The target is a dynein light chain from Oligohymenophorea.

Target sequence: MENKDDRNKISVKGLDMTTDMEADAYEIALKALDRFSIEKDMAQYIKNEFDRLHEKYWHCIVGKQFGSSVTHDSKHYIYFYIGEMSFLLYRFG

Starting antibody Fv, numbered sequentially along each chain: VH: QVQLEQSGAEVKKPGSSVKVSCKASGPGGFHKRISWVRQAPGQGLEWMGRINGRIGSLNYAQKFQGRVTFTADKSTATSYMELRSLKSEDTAVYYCARNDKEIPPWAYHVWGLGTTVTVSS VL: DIVMTQSPLSLPVIPGEPASISCRSSQSLDYYYGLNRLDWYLQKPGQSPQLLIYLTSDLLSGVPDRFSGSGSGTDFTLTISRVEAEDVGVYYCLQSLAFLVDTFGGGTKLEIK

Modelled complex:
């Protein structure tokens, strides 16, 4: 059972990213959670914001349970949870 | 080194509002996250919240939710903190603070000199 | 919110002697494999706070190496190996684990005996 503090708790599982981008990832993901109920729409929003802020091309996957293996540019990868929702965000290309 | 220039001291009556400004200047004065921290006389530091003017995100400490508004003007590199419905307990020095670009955003490397707000009847 | 508890509230010291200041959090500050979001600030009399240490143990450039930080999880310590007169002031820890809401400790006043 989730409460408000647990809903917003950030837990990082993979990290290769500058601290400035890392902070943006958390802030944009929280905005996505507030604005959208569908994971695909959250992923689209996050990817578009990172393309705008941090040079193309970013990729984002949002879901409660998934496995992943990706190639990414150095310093352009983060995998984290906010509550039960996980976010994979990386740049490659 | 970026510098934060805050507006001058204010004397206010209970029930009114105050708006404190914080202007970033100097090399690398890119306008990003500004946090607001206050300190009542003889008391410790109290975190009020943070604004990211580039993304438009806002985070308020629960104590101030509903009474405080942070805004940012990108063209002037100035952030604002407005505290409404002032009480005598709001008498404090109000600081703005941010990181420098080489320091993590959670670490407040750069501080304004503070703005004294006095609330008295 | 994460509650930060500092001790002692006041710490009188003799110049040249070591000092230790404790900071305890209500929950672990470890967010990524031993990285803990805990910073230390000094506020000298009449001044704005100044950053000393970030990420538990990383000294800000220009901070004397007599300052060190340690700890993990919920227990953190700022150590001054040899206190100097210029070190007087109030020391605060700050947590930023949740990133959304930061919390300062209550402060520790370091004074010369």
């Amino acid at each position: 059972m989730e409460n408000k503090d647990d809903r917003n708790k950030i837990s990082v599982k993979g990290l290769d990213m500058t601290t400035d981008m890392e902070a943006d990832a958390y802030e944009i993901a929280l905005k996505a959670l507030d604005r959208f109920s569908i994971e695909k729409d959250m992923a689209q929003y996050i990817k578009n914001e990172f393309d705008r802020l941090h040079e193309k091309y970013w990729h984002c996957i949002v879901g409660k349970q998934f496995g992943s293996s990706v190639t990414h540019d150095s310093k352009h990868y983060i995998y984290f949870y906010i509550g039960e929702m996980s976010f994979l965000l990386y740049r490659f290309g | 080194q970026v510098q934060l220039e805050q507006s001058g001291a204010e004397v206010k009556k209970p029930g009114s509002s105050v708006k404190v400004s914080c202007k970033a200047s100097g090399p690398g004065g890119f306008h990003k996250r500004i946090s607001w921290v206050r300190q009542a006389p003889g008391q410790g530091l109290e975190w009020m919240g943070r604004i990211n003017g580039r993304i438009g995100s806002l985070n308020y400490a629960q104590k101030f939710q509903g009474r405080v508004t942070f805004t940012a003007d990108k063209s002037t590199a100035t952030s604002y903190m407005e505290l409404r419905s002032l009480k005598s307990e709001d008498t404090a020095v109000y600081y703005c603070a941010r990181n420098d670009k080489e320091i993590p955003p959670w670490a407040y490397h750069v501080w304004g000199l503070g703005t004294t707000v006095t609330v008295s009847s | 919110d994460i509650v930060m508890t500092q001790s002692p509230l006041s710490l009188p010291v003799i110049p040249g002697e070591p000092a230790s200041i404790s900071c305890r959090s209500s929950q672990s500050l470890d967010y990524y494999y031993g990285l803990n979001r805990l910073d230390w600030y000094l506020q000298k009399p009449g001044q704005s706070p100044q950053l000393l240490i970030y990420l538990t143990s990383d000294l800000l450039s220009g901070v004397p190496d007599r300052f060190s930080g340690s700890g993990s999880g919920t227990d953190f310590t700022l150590t001054i190996s040899r206190v100097e007169a210029e070190d007087v002031g109030v020391y605060y820890c700050l947590q930023s684990l949740a990133f959304l809401v930061d919390t300062f400790g209550g402060g520790t006043k370091l004074e010369i005996k």

Nothing here was measured: every structure and every effect on binding is a model's prediction.

The first mutant changes VH Trp106 to Tyr, in CDR-H3, and computed binding goes up. Trp lies against the target's Thr19 and Glu22, whereas Tyr rests on Ala23 and hydrogen-bonds to Glu27. The smaller ring may suit this helical surface better. This mutant becomes the reference.

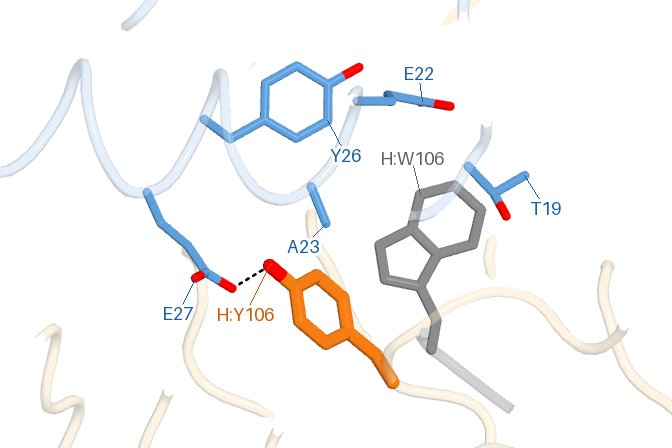
VH Trp106 to Tyr near target Thr19, Glu22, Ala23 and Glu27, with the old side chain gray, the new one orange and the target blue. Only one of the repeated predictions is pictured each time, with dashes for its possible hydrogen bonds; the text counts only contacts that most of the models share.

Changing VL Tyr32 to Ser, in CDR-L1, gives a mutant that ranks lower. Tyr covers the target strand from Val12 to Leu15 and hydrogen-bonds to the Leu15 backbone. Ser reaches only Val12, so the lost coverage is the likely cost.

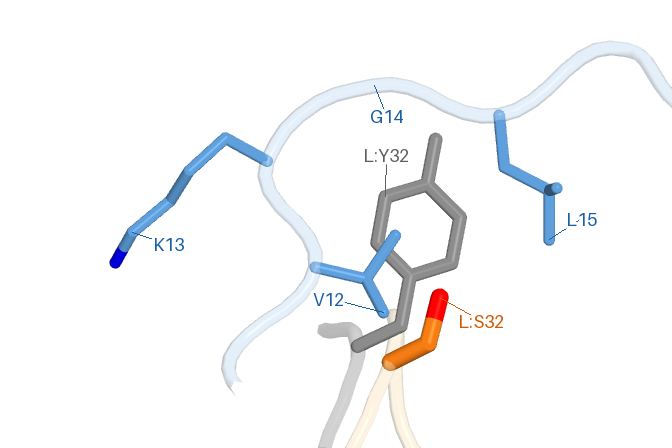
VL Tyr32 to Ser beside target Val12, Lys13, Gly14 and Leu15.

With VH Ile55 to Leu and VH Tyr106 to Phe, the design is expected to be a weaker binder. In CDR-H2, Leu keeps contact with the target's Ile28 and Lys31 but trades Asp24 for Glu27. Phe stays on Ala23 and, lacking a hydroxyl, cannot hydrogen-bond to Glu27. Either edit could be responsible.

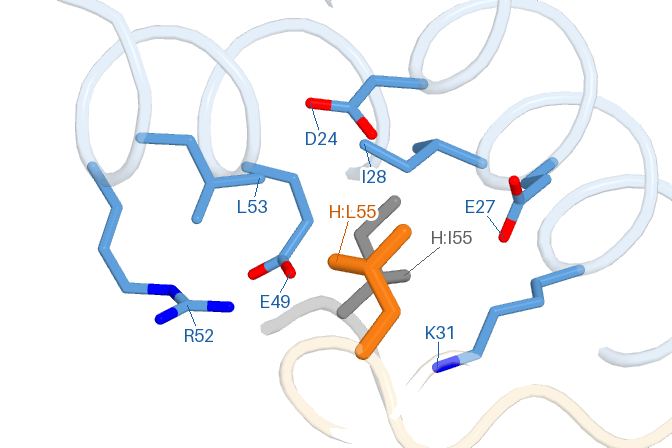
VH Ile55 to Leu near target Asp24, Glu27, Ile28 and Lys31.

VH Ser57 to Asp comes with VL Leu97 to Phe, and computed binding goes down. Ser hydrogen-bonds to the target's Glu27, while Asp puts a negative charge beside it. In CDR-L3, Phe keeps Leu's contact with target Tyr26 and adds Ile10. Repulsion is a plausible cause, though the edits are not tested apart.

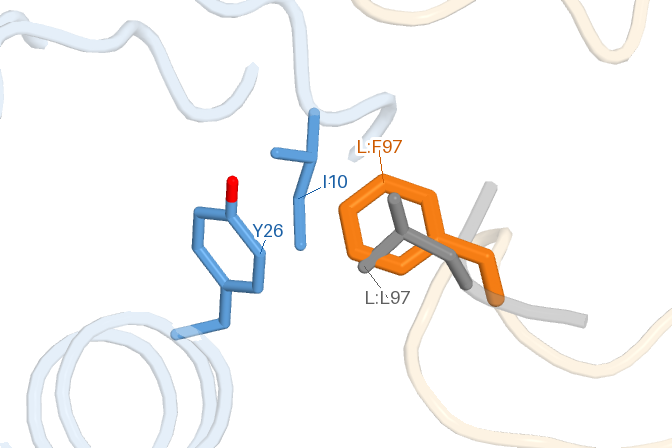
VL Leu97 to Phe beside target Ile10 and Tyr26.

The mutant with VH Pro104 to Ile ranks lower. Pro sits against the target's Thr19, but Ile finds no lasting contact. The binder shifts, and neighbouring VH Pro105 leaves target Asp20 and Ala23. Proline restricts the backbone, so it may help hold CDR-H3 in shape.

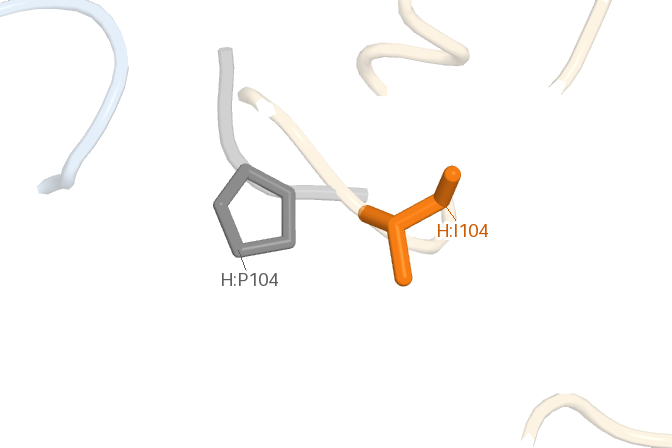
VH Pro104 to Ile, with the old binder laid onto the new pose and no target residue close enough to draw.

Combining VH Pro105 to Ser, VH Tyr106 to Phe and VL Leu100 to Phe leaves computed binding about level. Pro touches the target's Thr19, Asp20 and Ala23, while Ser only grazes Thr19. VH Phe106 loses the bond to Glu27 but spreads over Thr19, Glu22, Ala23 and Tyr26. VL Phe100 meets the same target residues as Leu: Ile10, Tyr26, Glu27 and Leu30. Gains and losses may cancel, and the reference stays.

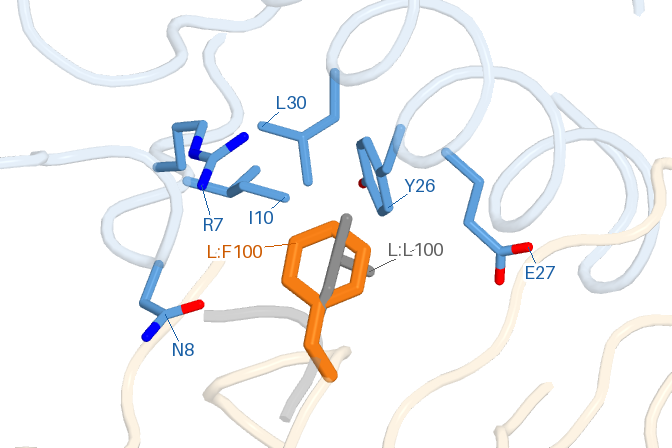
VL Leu100 to Phe near target Ile10, Tyr26, Glu27 and Leu30.

VH Ser57 to Arg, VH Pro105 to Leu and VL Tyr32 to Phe together are expected to make a much weaker binder. Arg lies along the target's Glu27 and Leu30, replacing Ser's hydrogen bond without forming a salt bridge. Leu moves off Thr19 and Asp20 toward Glu22, and VH Tyr106 loses Ala23. Phe gives up Gly14 and the bond to the Leu15 backbone. With several patches disturbed, no single edit can be blamed.

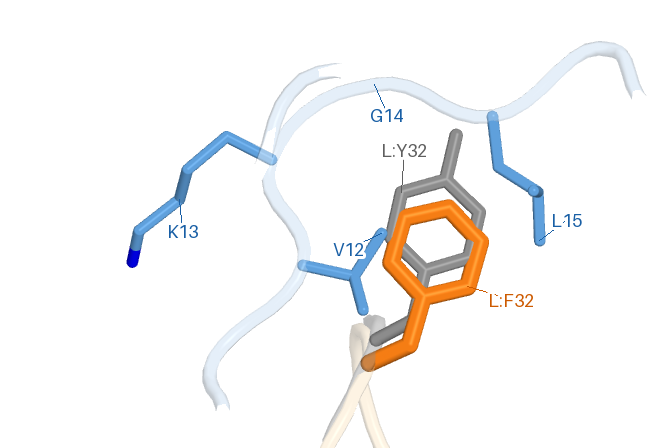
VL Tyr32 to Phe against target Val12, Lys13, Gly14 and Leu15.

When VH Lys32 to Arg, VH Arg33 to Val and VL Leu97 to Met are combined, computed binding goes down sharply. In CDR-H1, the original Arg33 forms salt bridges with the target's Asp20, Asp24 and Glu27, whereas Val scarcely reaches Glu27. The new Arg32 pairs with Asp20, and Met adds target Ile10 to the Tyr26 contact. The lost charge pairs are conspicuous, but this combination cannot show that they cause the drop.

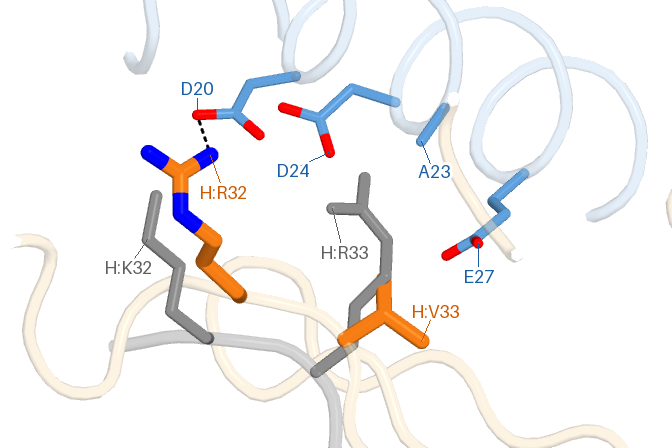
VH Arg33 to Val and VH Lys32 to Arg near target Asp20, Asp24 and Glu27.

A mutant carrying VH Gly56 to Ala, VL Tyr32 to Phe and VL Phe99 to Tyr ranks about the same. Ala makes a backbone hydrogen bond to the target's Lys31, which Gly only brushes. Phe32 covers Val12 through Leu15 but loses the hydroxyl's bond, while Tyr99 extends the contact with Asn8 and Lys9 to Asp5 and Asp6. The additions may offset the loss, and none of these edits is kept.

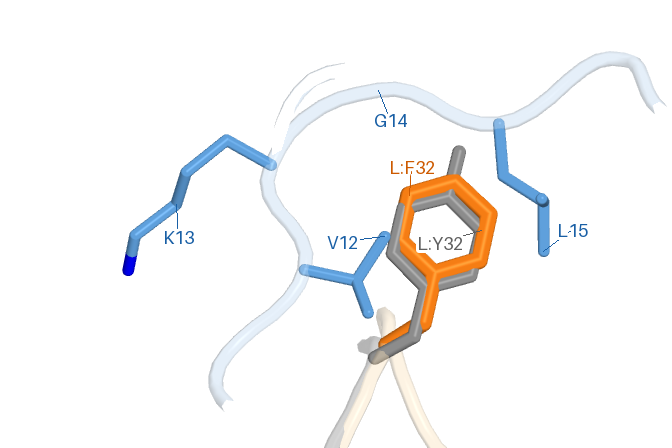
VL Tyr32 to Phe alongside target Val12, Lys13, Gly14 and Leu15.

Pairing VH Arg54 to Ile with VL Ala98 to Leu gives a mutant that ranks higher. Ile gives up Arg's salt bridge to the target's Asp20 and its bond to the Leu53 backbone, and only skims Arg52 and Leu53. Leu98 keeps Ala's backbone hydrogen bond with target Ile10. Nearby, VH Lys32 pairs with Asp20 and Asp24, and VH Ile55 gains Leu53. Those contacts also appear in lower-ranking mutants, so they do not fully explain the gain. Both edits enter the reference.

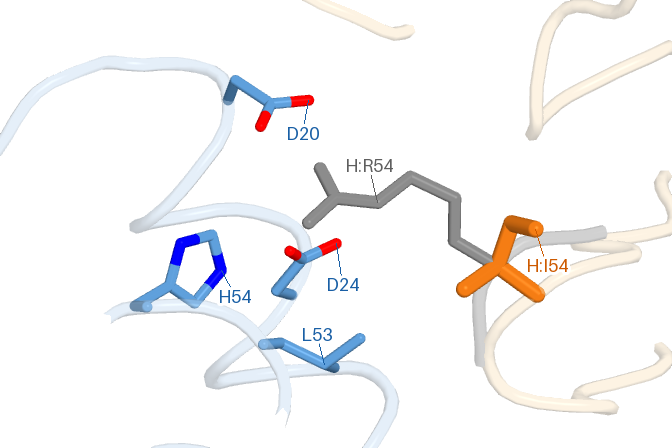
VH Arg54 to Ile near target Asp20, Asp24, Leu53 and His54.

With VH Ile55 to Val, VL Tyr31 to Asp and VL Tyr32 to Ser, the design ranks far lower. The shorter Val keeps the target's Ile28 and Lys31 but loses Asp24 and Leu53. Asp31 loses Tyr's packing and backbone bond with target Val12, and Ser32 again reaches only Val12. The pose shifts, and VL Leu98 loses its bond to Ile10. Shrinking side chains on both the strand and the helices probably removes too much support.

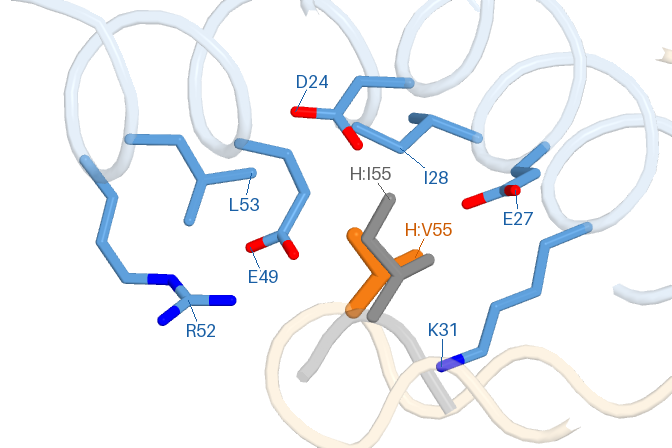
VH Ile55 to Val near target Asp24, Ile28, Lys31 and Leu53.

VH Arg33 to Leu, on its own, leaves computed binding roughly unchanged. The salt bridges to the target's Asp20, Asp24 and Glu27 disappear, and Leu has no stable partner. The binder resettles, with VH Ser57 and VH Asn59 engaging Glu27 and VH Tyr106 touching Thr19, which may compensate. So lost salt bridges need not be the whole story of the earlier Val mutant. The reference keeps Arg.

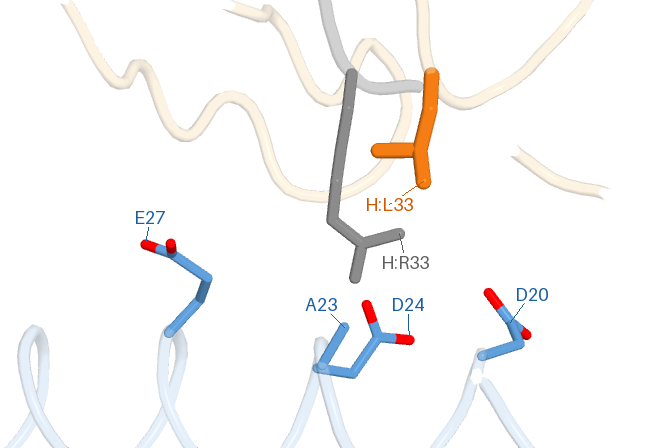
VH Arg33 to Leu near target Asp20, Asp24 and Glu27.

Together, VH Ile103 to Asp, VH Tyr106 to Phe and VL Leu35 to Ile are expected to give a stronger binder. Neither residue at VH 103 holds a target contact, and VL Ile35 just grazes target Leu15, where Leu had no steady contact. Phe106 loses the bond to Glu27, keeps Ala23 and adds Thr19. The pose shifts, and VL Tyr31 now rests on and hydrogen-bonds to target Glu22. The benefit may lie in this reseating, though no edit is isolated. This mutant is the new reference.

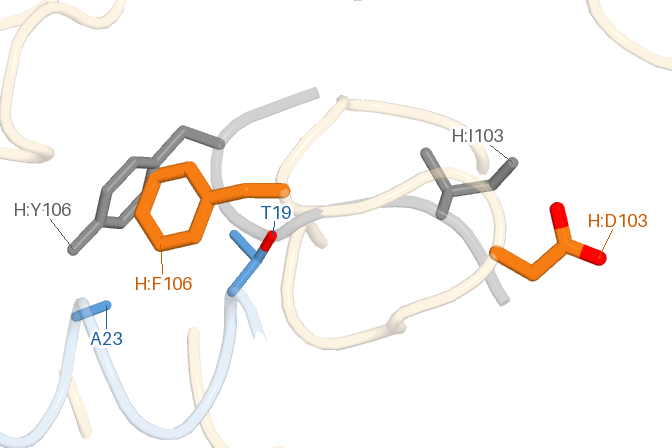
VH Tyr106 to Phe and VH Ile103 to Asp, with target Thr19 and Ala23 drawn and the old binder laid onto the new pose.

Computed binding goes down with VL Arg37 to Thr. Arg makes only glancing contact with the target's Thr19, and Thr has no lasting contact. So small a change does not explain the result, though Arg's charge may suit the acidic surface nearby.

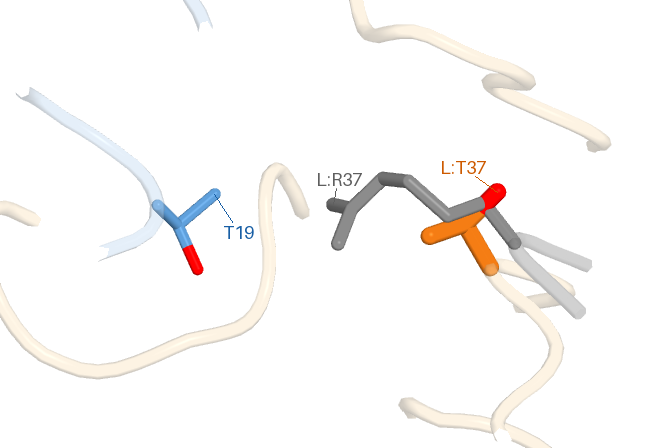
VL Arg37 to Thr near target Thr19.

VH Arg33 to Leu with VH Ile55 to Leu ranks lower. Leu33 again gives up the salt bridges, and the hydrogen bond to target Glu27 passes from VH Asn52 to VH Asn59. Leu55 retains Ile's contacts with Asp24, Ile28, Lys31 and Leu53. Since Leu33 alone was neutral, suspicion falls on Leu55's different branching, although the reference has changed in between.

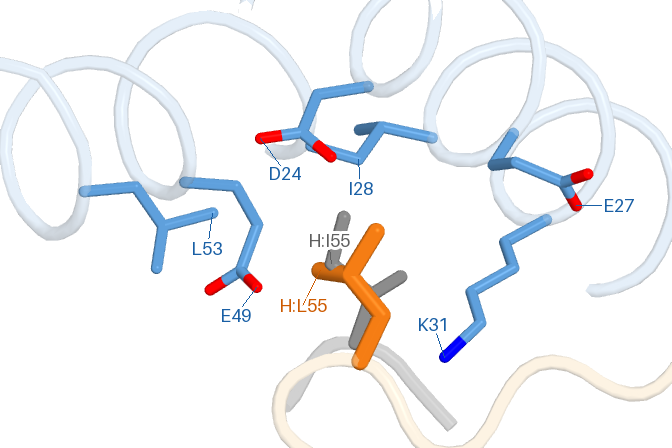
VH Ile55 to Leu among target Asp24, Ile28, Lys31 and Leu53.

The mutant with VL Tyr32 to Phe and VL Leu98 to Glu is expected to be a weaker binder. Phe keeps the target's Val12, Gly14 and Leu15 but loses the backbone bond. Glu still touches target Ile10 and hydrogen-bonds to its backbone, but leaves Tyr26. The missing hydroxyl, or a charge on this nonpolar patch, could be the cost.

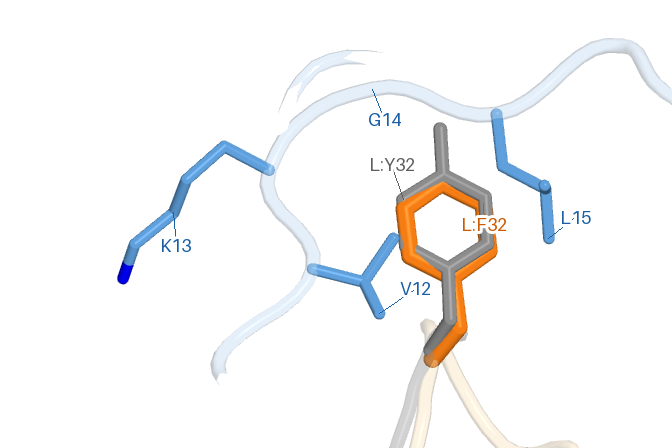
VL Tyr32 to Phe near target Val12, Gly14 and Leu15.

The best design overall carries VH Arg54 to Ile, VH Ile103 to Asp, VH Trp106 to Phe (by way of Tyr), VL Leu35 to Ile and VL Ala98 to Leu. It ranks far higher than the start, and its interface is predicted with confidence.

Final sequence: VH: QVQLEQSGAEVKKPGSSVKVSCKASGPGGFHKRISWVRQAPGQGLEWMGRINGIIGSLNYAQKFQGRVTFTADKSTATSYMELRSLKSEDTAVYYCARNDKEDPPFAYHVWGLGTTVTVSS VL: DIVMTQSPLSLPVIPGEPASISCRSSQSLDYYYGINRLDWYLQKPGQSPQLLIYLTSDLLSGVPDRFSGSGSGTDFTLTISRVEAEDVGVYYCLQSLLFLVDTFGGGTKLEIK

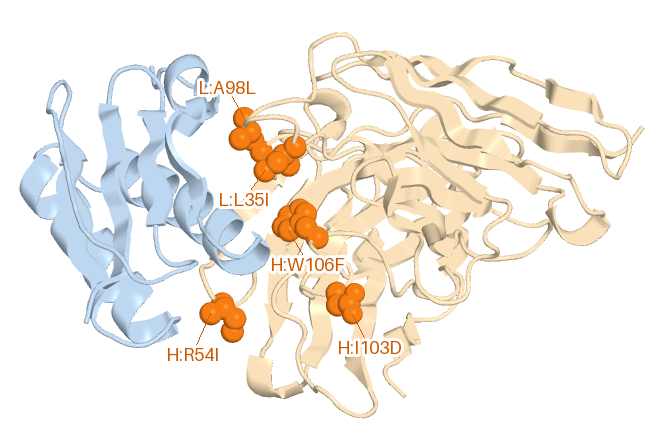
The whole final complex, with the target pale blue, the binder pale orange and side chains that differ from the start as orange spheres.

The predictions favor a binder that covers both the target's strand and its neighbouring helix. On the strand from Val12 to Leu15, they favor aromatic rings at VL 31 and VL 32, with Tyr32 also bonding to the backbone. Nonpolar VL Leu98, Phe99 and Leu100 cover target Ile10 and Tyr26 between them. Near target Thr19 and Ala23, a ring smaller than Trp suits VH 106, with Pro kept at VH 104. Ile at VH 55 fits against target Ile28 and Leu53.

The target's acidic Asp20, Asp24 and Glu27 are met by positive VH Lys32 and Arg33 and by hydrogen-bonding VH Asn52 and Ser57, although Arg33 can be replaced at little computed cost in one setting.

Single edits argue against Ser at VL 32, Ile at VH 104 and Thr at VL 37. Less certainly, because the evidence comes from combinations, the predictions disfavor an acid beside target Glu27 or on the Ile10 and Tyr26 patch, and Leu or Val at VH 55.